# Editing a minibinder against a Sphingomonas ATP-binding protein

The target was an ATP-binding protein from Sphingomonas, possibly a single domain of it.

Target sequence: MNKRESNSGPVNCRLKGRNAVLQAVGAARAFGEAQSLTHDNCARLCIVIEELVANLYEHGGLTDEDRVELSMARAPEGTRVTIVDPGHPFDPRSAIPRGERPEGGGGAGLDIVRSWARICDYSATPEGNRLELLLPDRCP

Starting binder sequence: MTEDQEIYLGLIDIRIEQVEGLFEIRAKVPDDKGEPEILDLAARRLMKKIEREVELFMESVEEDEDDD

Co-folded model of the target and the binder:
């Protein structure tokens, strides 16, 4: 049995500066292609990752010198995403009580994240934050 | 092309693919929750981001025409 190693394991990326969002979404797109995700699952992954990374730069106090680590791996029910950042603490589960309205403007990106992904863990230390999510595959 | 222009174009390219994916999500999302509203929100956010990147790109081109 000789399988191509096209389904390589986890992807780890270091994001920095003005290119961070582009790098993050590009890495998510490449991951989805390598893992043969459907177009809809790949789009969900890309959109969720973009909203999370953009939120770090908008609300986490990150500068162009700070680095964010993005990891993606397949799991039995979908894609596991881990983000490590040196920014201000911001638990996306506790920050969403703003009326629960999916309106344009602030906070709307996290509504999308919560609708499509399950937040598995969040921890904050003086050195930074670690967020783990699971983005379930859509089943027929 | 400048580094800023490359960033703007790269983002525009990727966001267009995200819009295409949104239409596929729309076809598969059950309509018994607020999912249609979430998709509308996501689509509006993406279109606005594309418009902004286009404007920034066009401004970067026009900088050669202006004198301070």
């Amino acid at each position: 049995m000789n399988k191509r190693e096209s389904n390589s394991g986890p992807v780890n990326c270091r994001l920095k500066g003005r290119n961070a969002v582009l790098q993050a979404v590009g890495a998510a797109r490449a991951f989805g292609e390598a893992q043969s995700l459907t177009h809809d699952n790949c789009a969900r992954l890309c959109i969720v990752i973009e909203e999370l990374v953009a939120n770090l730069y908008e609300h986490g106090g990150l500068t162009d010198e700070d680095r964010v680590e993005l990891s993606m791996a397949r799991a039995p029910e979908g894609t596991r995403v881990t983000i490590v950042d040196p920014g201000h603490p911001f638990d996306p589960r506790s920050a969403i009580p703003r009326g629960e309205r999916p309106e344009g403007g602030g906070g709307a990106g996290l509504d999308i994240v919560r609708s499509w992904a399950r937040i598995c863990d969040y921890s904050a230390t003086p050195e930074g934050n670690r967020l783990e999510l699971l983005l379930p595959d859509r089943c027929p | 092309m400048t580094e800023d222009q490359e960033i703007y174009l790269g983002l525009i390219d990727i966001r267009i693919e995200q819009v295409e994916g949104l239409f596929e999500i729309r076809a598969k999302v059950p309509d018994d929750k607020g999912e249609p509203e979430i998709l509308d929100l996501a689509a509006r956010r993406l279109m606005k981001k594309i418009e902004r990147e286009v404007e920034l790109f066009m401004e970067s081109v026009e900088e050669d025409e202006d004198d301070d």

Every structure and binding outcome described here was predicted by computation, and none was measured.

## Trial 1: p.Leu11Gly, p.Gln18Asn, p.Ile25Val, p.Arg45Ser

These four edits were strongly disfavored by the calculation, so the starting design remained the parent. Binder Leu11 had rested against target Val21 and Leu22, Gln18 against target Cys46 and Ile47, and Ile25 against target Asp40 and Arg44. Binder Arg45 had formed a salt bridge with target Glu51.

The edited binder could not be placed reliably. Shortening all these side chains probably removed too much packing and charge pairing, though no single edit could be blamed.

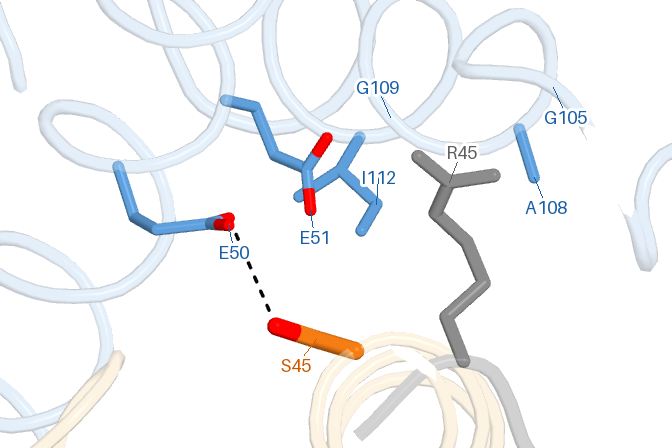
Binder edit p.Arg45Ser near target Glu51, Ala108 and Gly109, with the old side chain gray, the new one orange and target residues blue. In every panel, a dashed line is a polar contact in that particular model; the text follows the consensus of the predictions, so the two can differ.

## Trial 2: p.Glu37Arg

This charge reversal left predicted affinity about the same, and the parent was kept. Neither glutamate nor arginine at this second-helix position engaged the target consistently. Elsewhere, binder Glu35 lost its hydrogen bond to target Ser115 without evident cost.

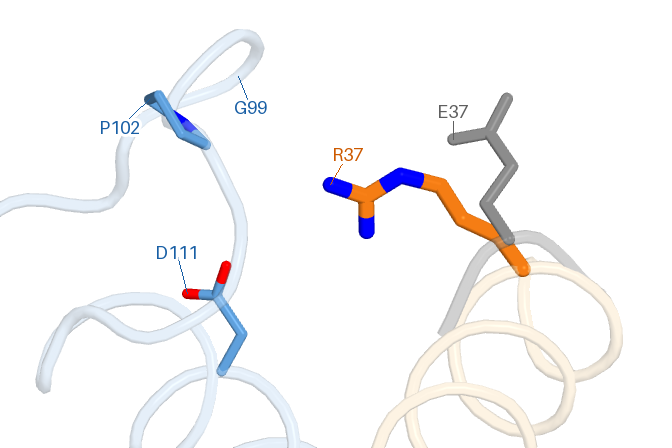
Binder edit p.Glu37Arg with target Gly99, Pro102 and Asp111.

## Trial 3: p.Leu41Arg

The calculation neither favored nor disfavored this edit, which was dropped. Binder Leu41, in the second helix, had packed against target Ala108 and Ile112, whereas arginine formed a salt bridge with target Asp111. The charge pair may simply have offset the lost hydrophobic contact.

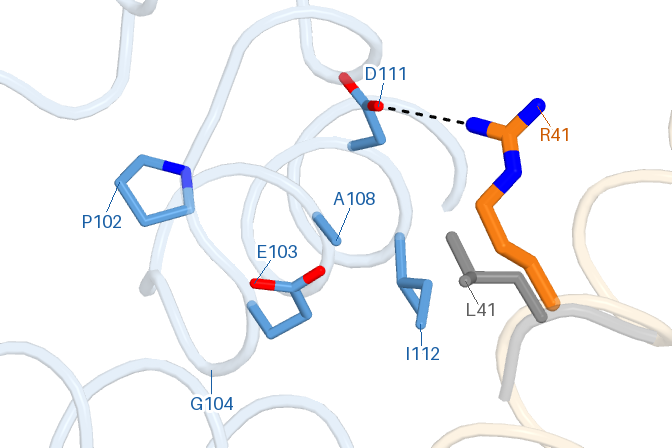
Binder edit p.Leu41Arg with target Ala108, Asp111 and Ile112.

## Trial 4: p.Ile7Leu, p.Gly10Ala

Predicted affinity was higher with this pair, which became part of the parent. In the binder's first helix, Ile7 had lain against target Asn19, while Leu7 reached target Arg18 and Leu22. Binder Gly10 had only grazed that leucine, but Ala10 packed against it.

Better coverage of target Leu22 was a plausible explanation, and alanine also generally stabilizes helices relative to glycine. The two contributions were not separated.

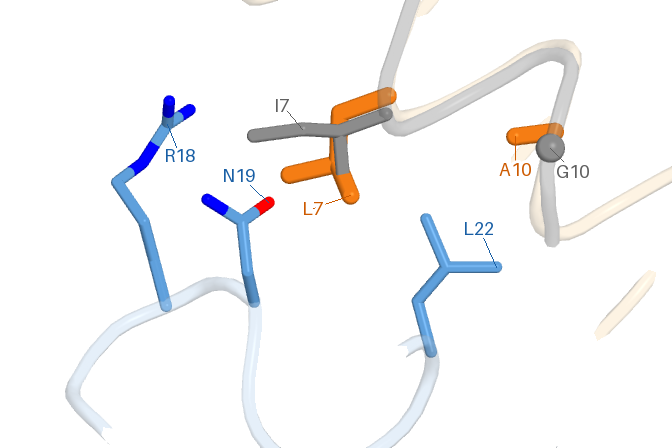
Binder edits p.Ile7Leu and p.Gly10Ala with target Arg18, Asn19 and Leu22.

## Trial 5: p.Glu17Gln, p.Leu41Arg

Together these edits were computed to be roughly neutral, and neither was retained. Binder Glu17 had formed a salt bridge with target Arg29, and uncharged Gln17 substituted a hydrogen bond. Binder Arg41 again traded leucine's packing for a salt bridge with target Asp111. Both sites apparently accepted alternative chemistry.

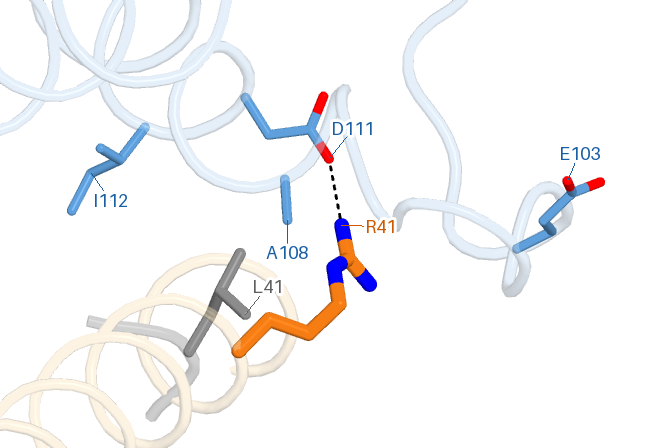
Binder edit p.Leu41Arg with target Glu103, Ala108, Asp111 and Ile112.

## Trial 6: p.Glu24Asp, p.Glu35Ile

Predicted affinity hardly moved with these edits, so the parent stood. Binder Glu24 had hydrogen-bonded to target His39, whereas the shorter Asp24 only leaned against target His39 and Asp40. Binder Glu35 had formed salt bridges with target Arg44 and Arg138 and a hydrogen bond with target Trp116, all of which isoleucine gave up. The contacts did not explain why these losses cost so little.

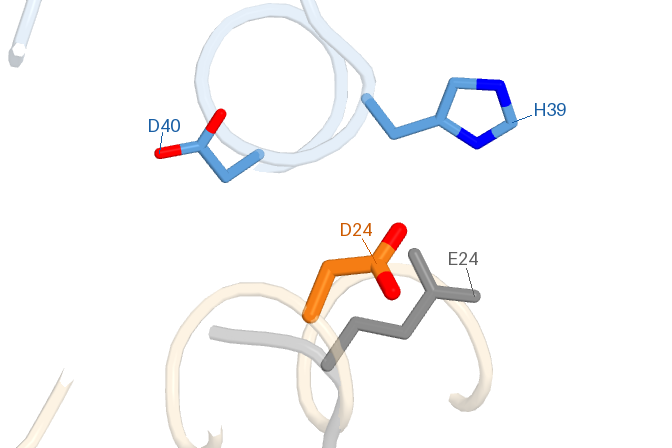
Binder edit p.Glu24Asp with target His39 and Asp40.

## Trial 7: p.Leu41Tyr

This edit made little difference to predicted affinity and was set aside. Binder Tyr41 preserved leucine's contact with target Ile112, reached target Arg98 and hydrogen-bonded to the backbone of target Ala108. Meanwhile, binder Arg45 lost a hydrogen bond to the backbone of target Gly105, perhaps cancelling any gain.

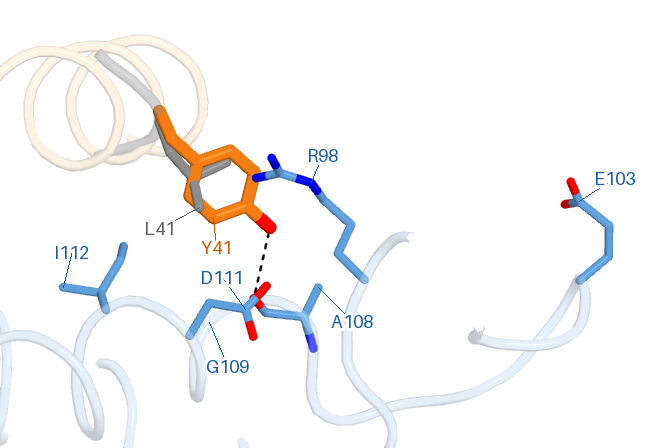
Binder edit p.Leu41Tyr with target Arg98, Ala108 and Ile112.

## Trial 8: p.Lys49Arg

This edit was favored by the calculation and carried forward. Binder Lys49, in the second helix, had formed salt bridges with target Glu50 and Glu51. Arginine preserved them, packed against target Glu50 and added a salt bridge with target Glu58.

Arginine's broad guanidinium group can engage several carboxylates at once, which probably suited this acidic stretch of target helix. Packing also increased along the binder's first helix. Because the edit was made alone, the predicted gain could be assigned to it.

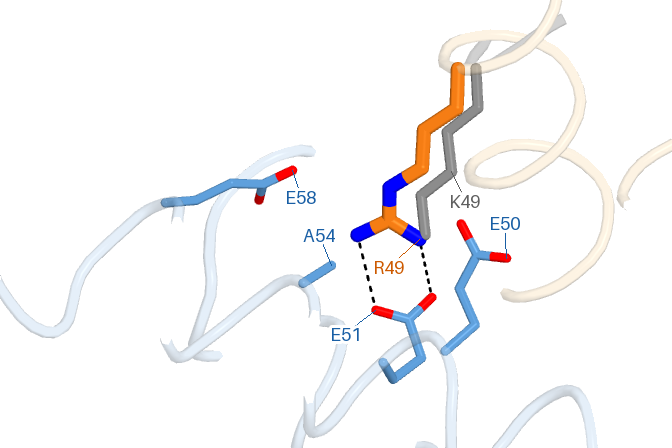
Binder edit p.Lys49Arg with target Glu50, Glu51, Ala54 and Glu58.

## Trial 9: p.Leu7Asp, p.Ile14Glu, p.Gln18Leu, p.Gly21Ser

These first-helix edits were computed to be favorable, and all four entered the parent. Binder Asp7 gave up leucine's contact with target Arg18 but hydrogen-bonded to target Asn19 while still touching target Leu22. Binder Glu14 lost isoleucine's contact with target Leu22, stayed against target Val25 and gained a salt bridge with target Arg29.

Binder Leu18 surrendered glutamine's hydrogen bond to target Glu50 but placed a fully nonpolar side chain against target Cys46 and Ile47. Binder Ser21 hydrogen-bonded to target His39, which glycine had scarcely reached. Closer matching of polar and nonpolar groups probably helped, although no edit was tested alone.

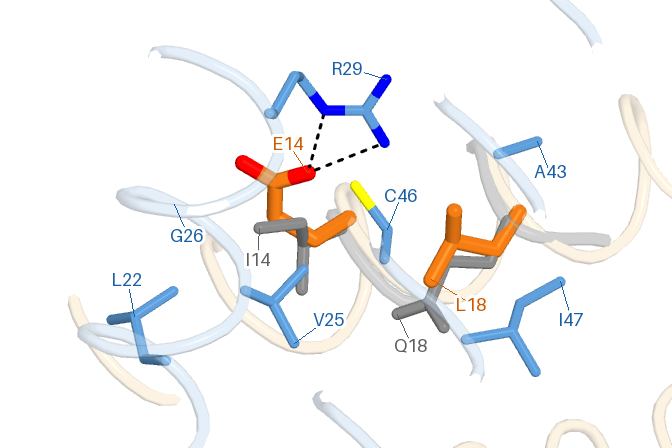
Binder edits p.Gln18Leu and p.Ile14Glu with target Val25, Arg29, Cys46 and Ile47.

## Trial 10: p.Asp68Gln

Predicted affinity was essentially unchanged by this edit, which was not kept. The binder's last residue lay in a loop and made no lasting target contact, whether charged or neutral.

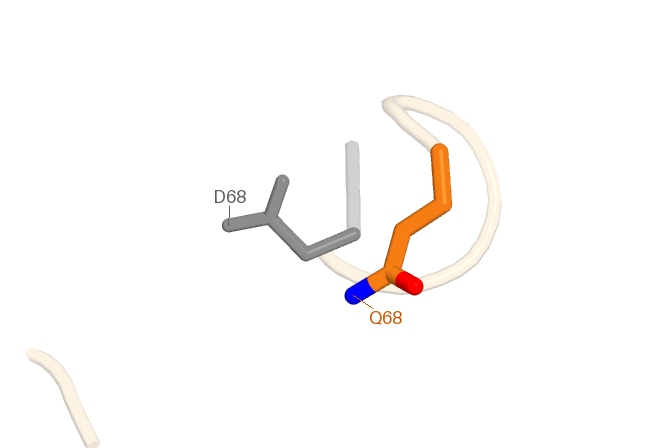
Binder edit p.Asp68Gln, with the old binder overlaid on the new pose and no target residue near enough to draw.

## Trial 11: p.Ser60Ala, p.Asp67Ala

The calculation was largely indifferent to this pair, and the parent stayed. Binder positions 60, in the second helix, and 67, in the tail, remained clear of the target, so the alanines had no interface contacts to disturb.

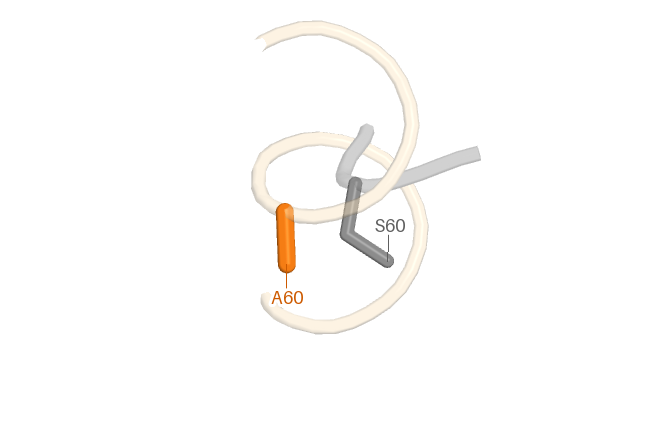
Binder edit p.Ser60Ala, with no target residue near enough to draw.

## Trial 12: p.Arg44Ser, p.Met47Arg, p.Phe57Tyr, p.Asp68Gln

This combination was computed to be about neutral and was dropped. Binder Arg44 had packed against and formed a salt bridge with Glu103 in a target loop, whereas serine made no stable contact. Binder Leu41 and Arg45 also released that target residue. The other edited positions never engaged the target consistently, so the hold on Glu103 appeared dispensable.

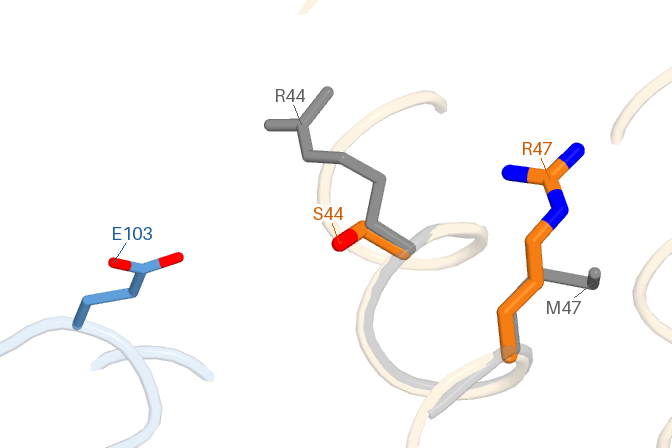
Binder edits p.Arg44Ser and p.Met47Arg with target Glu103.

## Trial 13: p.Leu11Val, p.Ser21Thr

Predicted affinity was lower with this pair, and the parent was retained. Binder Leu11 had spanned target Val21 and Leu22, but the shorter valine reached only Leu22. Binder Thr21 pressed against target His39 and Ala43 without serine's hydrogen bond.

Farther along, binder Ile25 lost contact with target Arg44, and binder Lys28 lost its salt bridge with target Asp40. The β-branched replacements may have shifted how the first helix sat, though either could have been responsible.

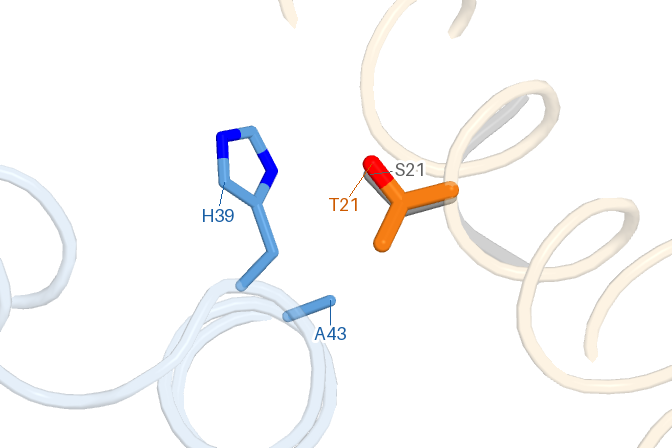
Binder edit p.Ser21Thr with target His39 and Ala43.

## Trial 14: p.Gln5Glu, p.Asp7Gln, p.Glu14Val, p.Arg44Ser

These edits were disfavored by the calculation and discarded. Binder position 5 had no persistent target contact before or after. Binder Gln7 kept the hydrogen bond to target Asn19 but no longer touched target Leu22. Binder Val14 stayed against target Val25 but could not pair with target Arg29.

Binder Ser44 again released target Glu103, and binder Arg45 lost backbone hydrogen bonds to that loop. Since p.Arg44Ser had been tolerated in trial 12, the losses at binder positions 7 and 14 were the likelier causes.

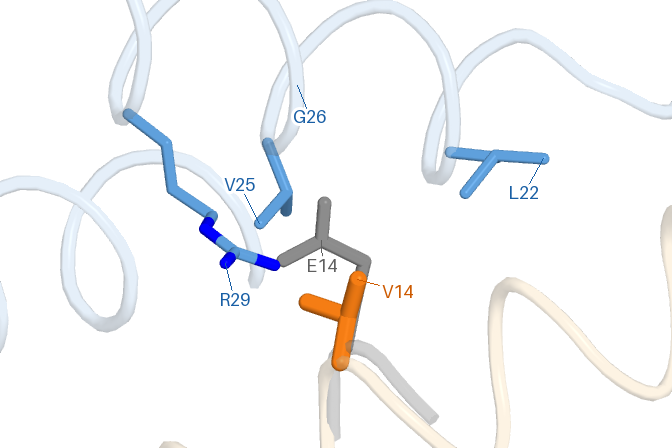
Binder edit p.Glu14Val with target Leu22, Val25 and Arg29.

## Trial 15: p.Asp13Gly, p.Ile16Ser

This pair produced no clear shift in predicted affinity and was not adopted. Neither first-helix position held a steady target contact in the parent or the variant. Binder Asp13 had paired with target Arg29 in the starting design, but by now binder Glu14 and Glu17 filled that role.

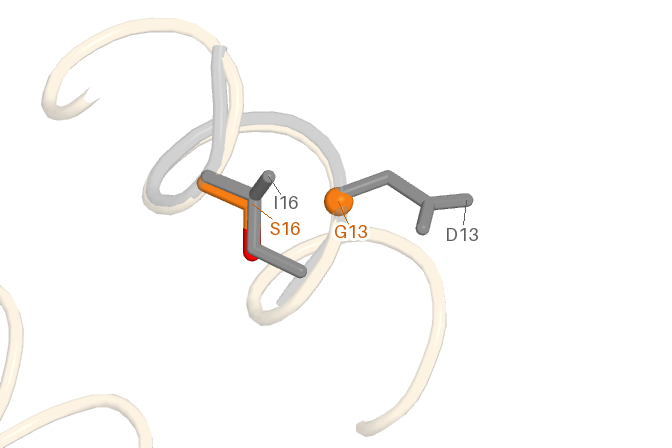
Binder edits p.Asp13Gly and p.Ile16Ser, with no target residue near enough to draw.

## Trial 16: p.Glu59Lys

This edit was computed to be roughly neutral, leaving the parent in place. Binder position 59 lay late in the second helix, away from the interface, where reversing the charge made no new target contact.

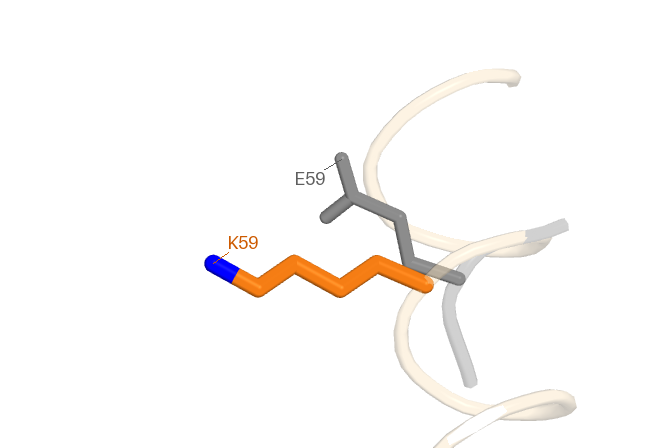
Binder edit p.Glu59Lys, with no target residue near enough to draw.

## Trial 17: p.Glu24Lys, p.Gly34Lys

With both lysines, predicted affinity stayed near that of the parent, which was kept. Binder Lys24 lay against target His39 in place of glutamate's hydrogen bond, while binder position 34 remained uninvolved. As in trial 6, that hydrogen bond seemed expendable.

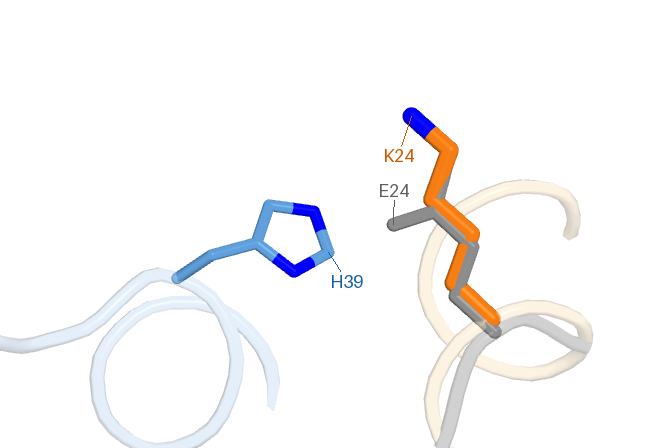
Binder edit p.Glu24Lys with target His39.

## Trial 18: p.Asp7Gln, p.Leu22Trp, p.Ile25Tyr, p.Arg45Leu

Predicted affinity was far lower with these edits, and none was kept. Binder Asp7 had hydrogen-bonded to target Asn19. Binder Leu22 had fitted against target Ile47 and Trp116, and binder Ile25 against target Asp40 and Arg44. Binder Arg45 had linked target Glu51 with the backbone of target Glu103, Gly104 and Gly105.

No trustworthy bound arrangement emerged. The aromatic rings may have crowded the interface, and leucine could not supply arginine's polar bonds, but these effects were inseparable.

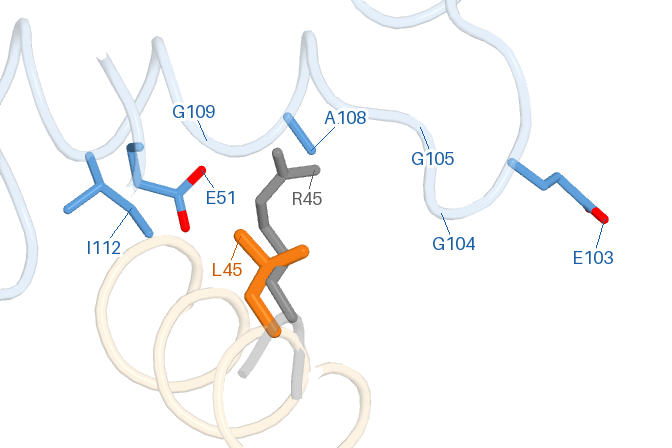
Binder edit p.Arg45Leu with target Glu51, Glu103, Gly104 and Gly105.

## Trial 19: p.Arg15Leu, p.Pro30Lys, p.Arg45His, p.Asp67Ala

This set was computed to be unfavorable, and the parent stood. Binder Leu15 still touched target Glu50 but lacked arginine's salt bridge. Binder His45 packed against target Ala108, Gly109 and Ile112, yet offered only a hydrogen bond to target Glu51 and none to the loop backbone. The edited binder loop positions, 30 and 67, stayed uninvolved. Removing positive charge opposite the target's glutamates was the likeliest cause.

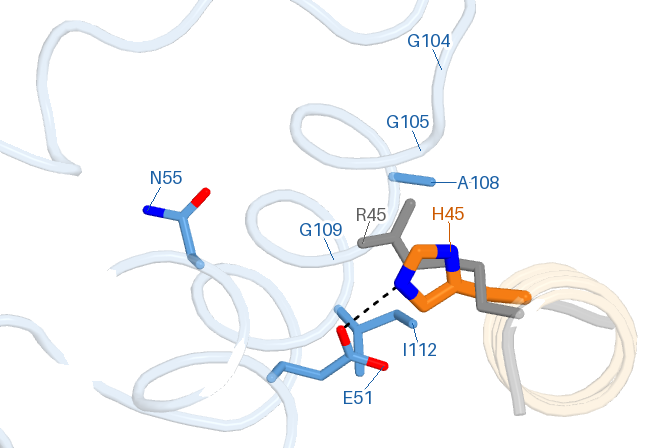
Binder edit p.Arg45His with target Glu51, Ala108, Gly109 and Ile112.

## The final design and what the target wanted

The best design was the parent established in trial 9. It carried p.Ile7Asp, p.Gly10Ala, p.Ile14Glu, p.Gln18Leu, p.Gly21Ser and p.Lys49Arg relative to the start. Its interface was modelled confidently, and its predicted affinity was far higher than the starting design's.

Final binder sequence: MTEDQEDYLALIDERIELVESLFEIRAKVPDDKGEPEILDLAARRLMKRIEREVELFMESVEEDEDDD

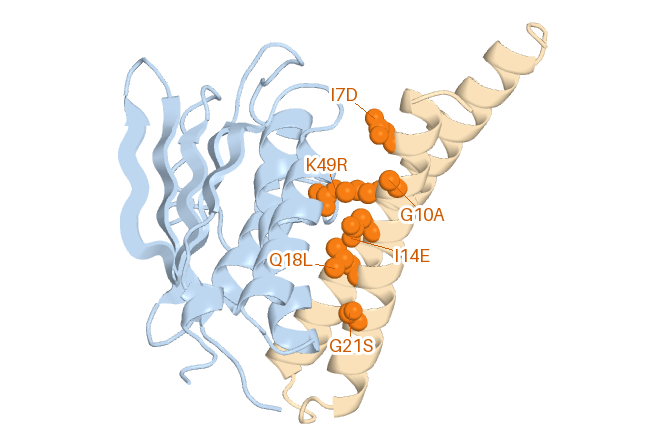
The final complex, with the target pale blue, the binder pale orange and side chains differing from the start as orange spheres.

The predictions favored positive charge opposite target Glu50, Glu51 and Glu58, supplied by binder arginines 15, 45 and 49. Only Arg49 was tested alone, but every set replacing Arg45 was disfavored. The preferred polar partners were binder Asp7 for target Asn19, Glu14 for target Arg29 and the small Ser21 for target His39.

The favored models used aliphatic side chains for packing. Binder Ala10 and Leu11 covered target Leu22, binder Leu18 and Leu22 covered target Ile47, and binder Ile25 lay against target Asp40 and Arg44. Binder Ile38, Leu39 and Ala42, never edited, covered the patch around target Ile112 and Trp116.

Binder positions 24, 35, 41 and 44 tolerated the substitutions tried, and edits away from the interface brought no predicted gain. On evidence from combined edits, the predictions argued against shortening binder Leu11, placing large aromatics at binder positions 22 and 25, or removing the arginines that faced the target's acidic helix.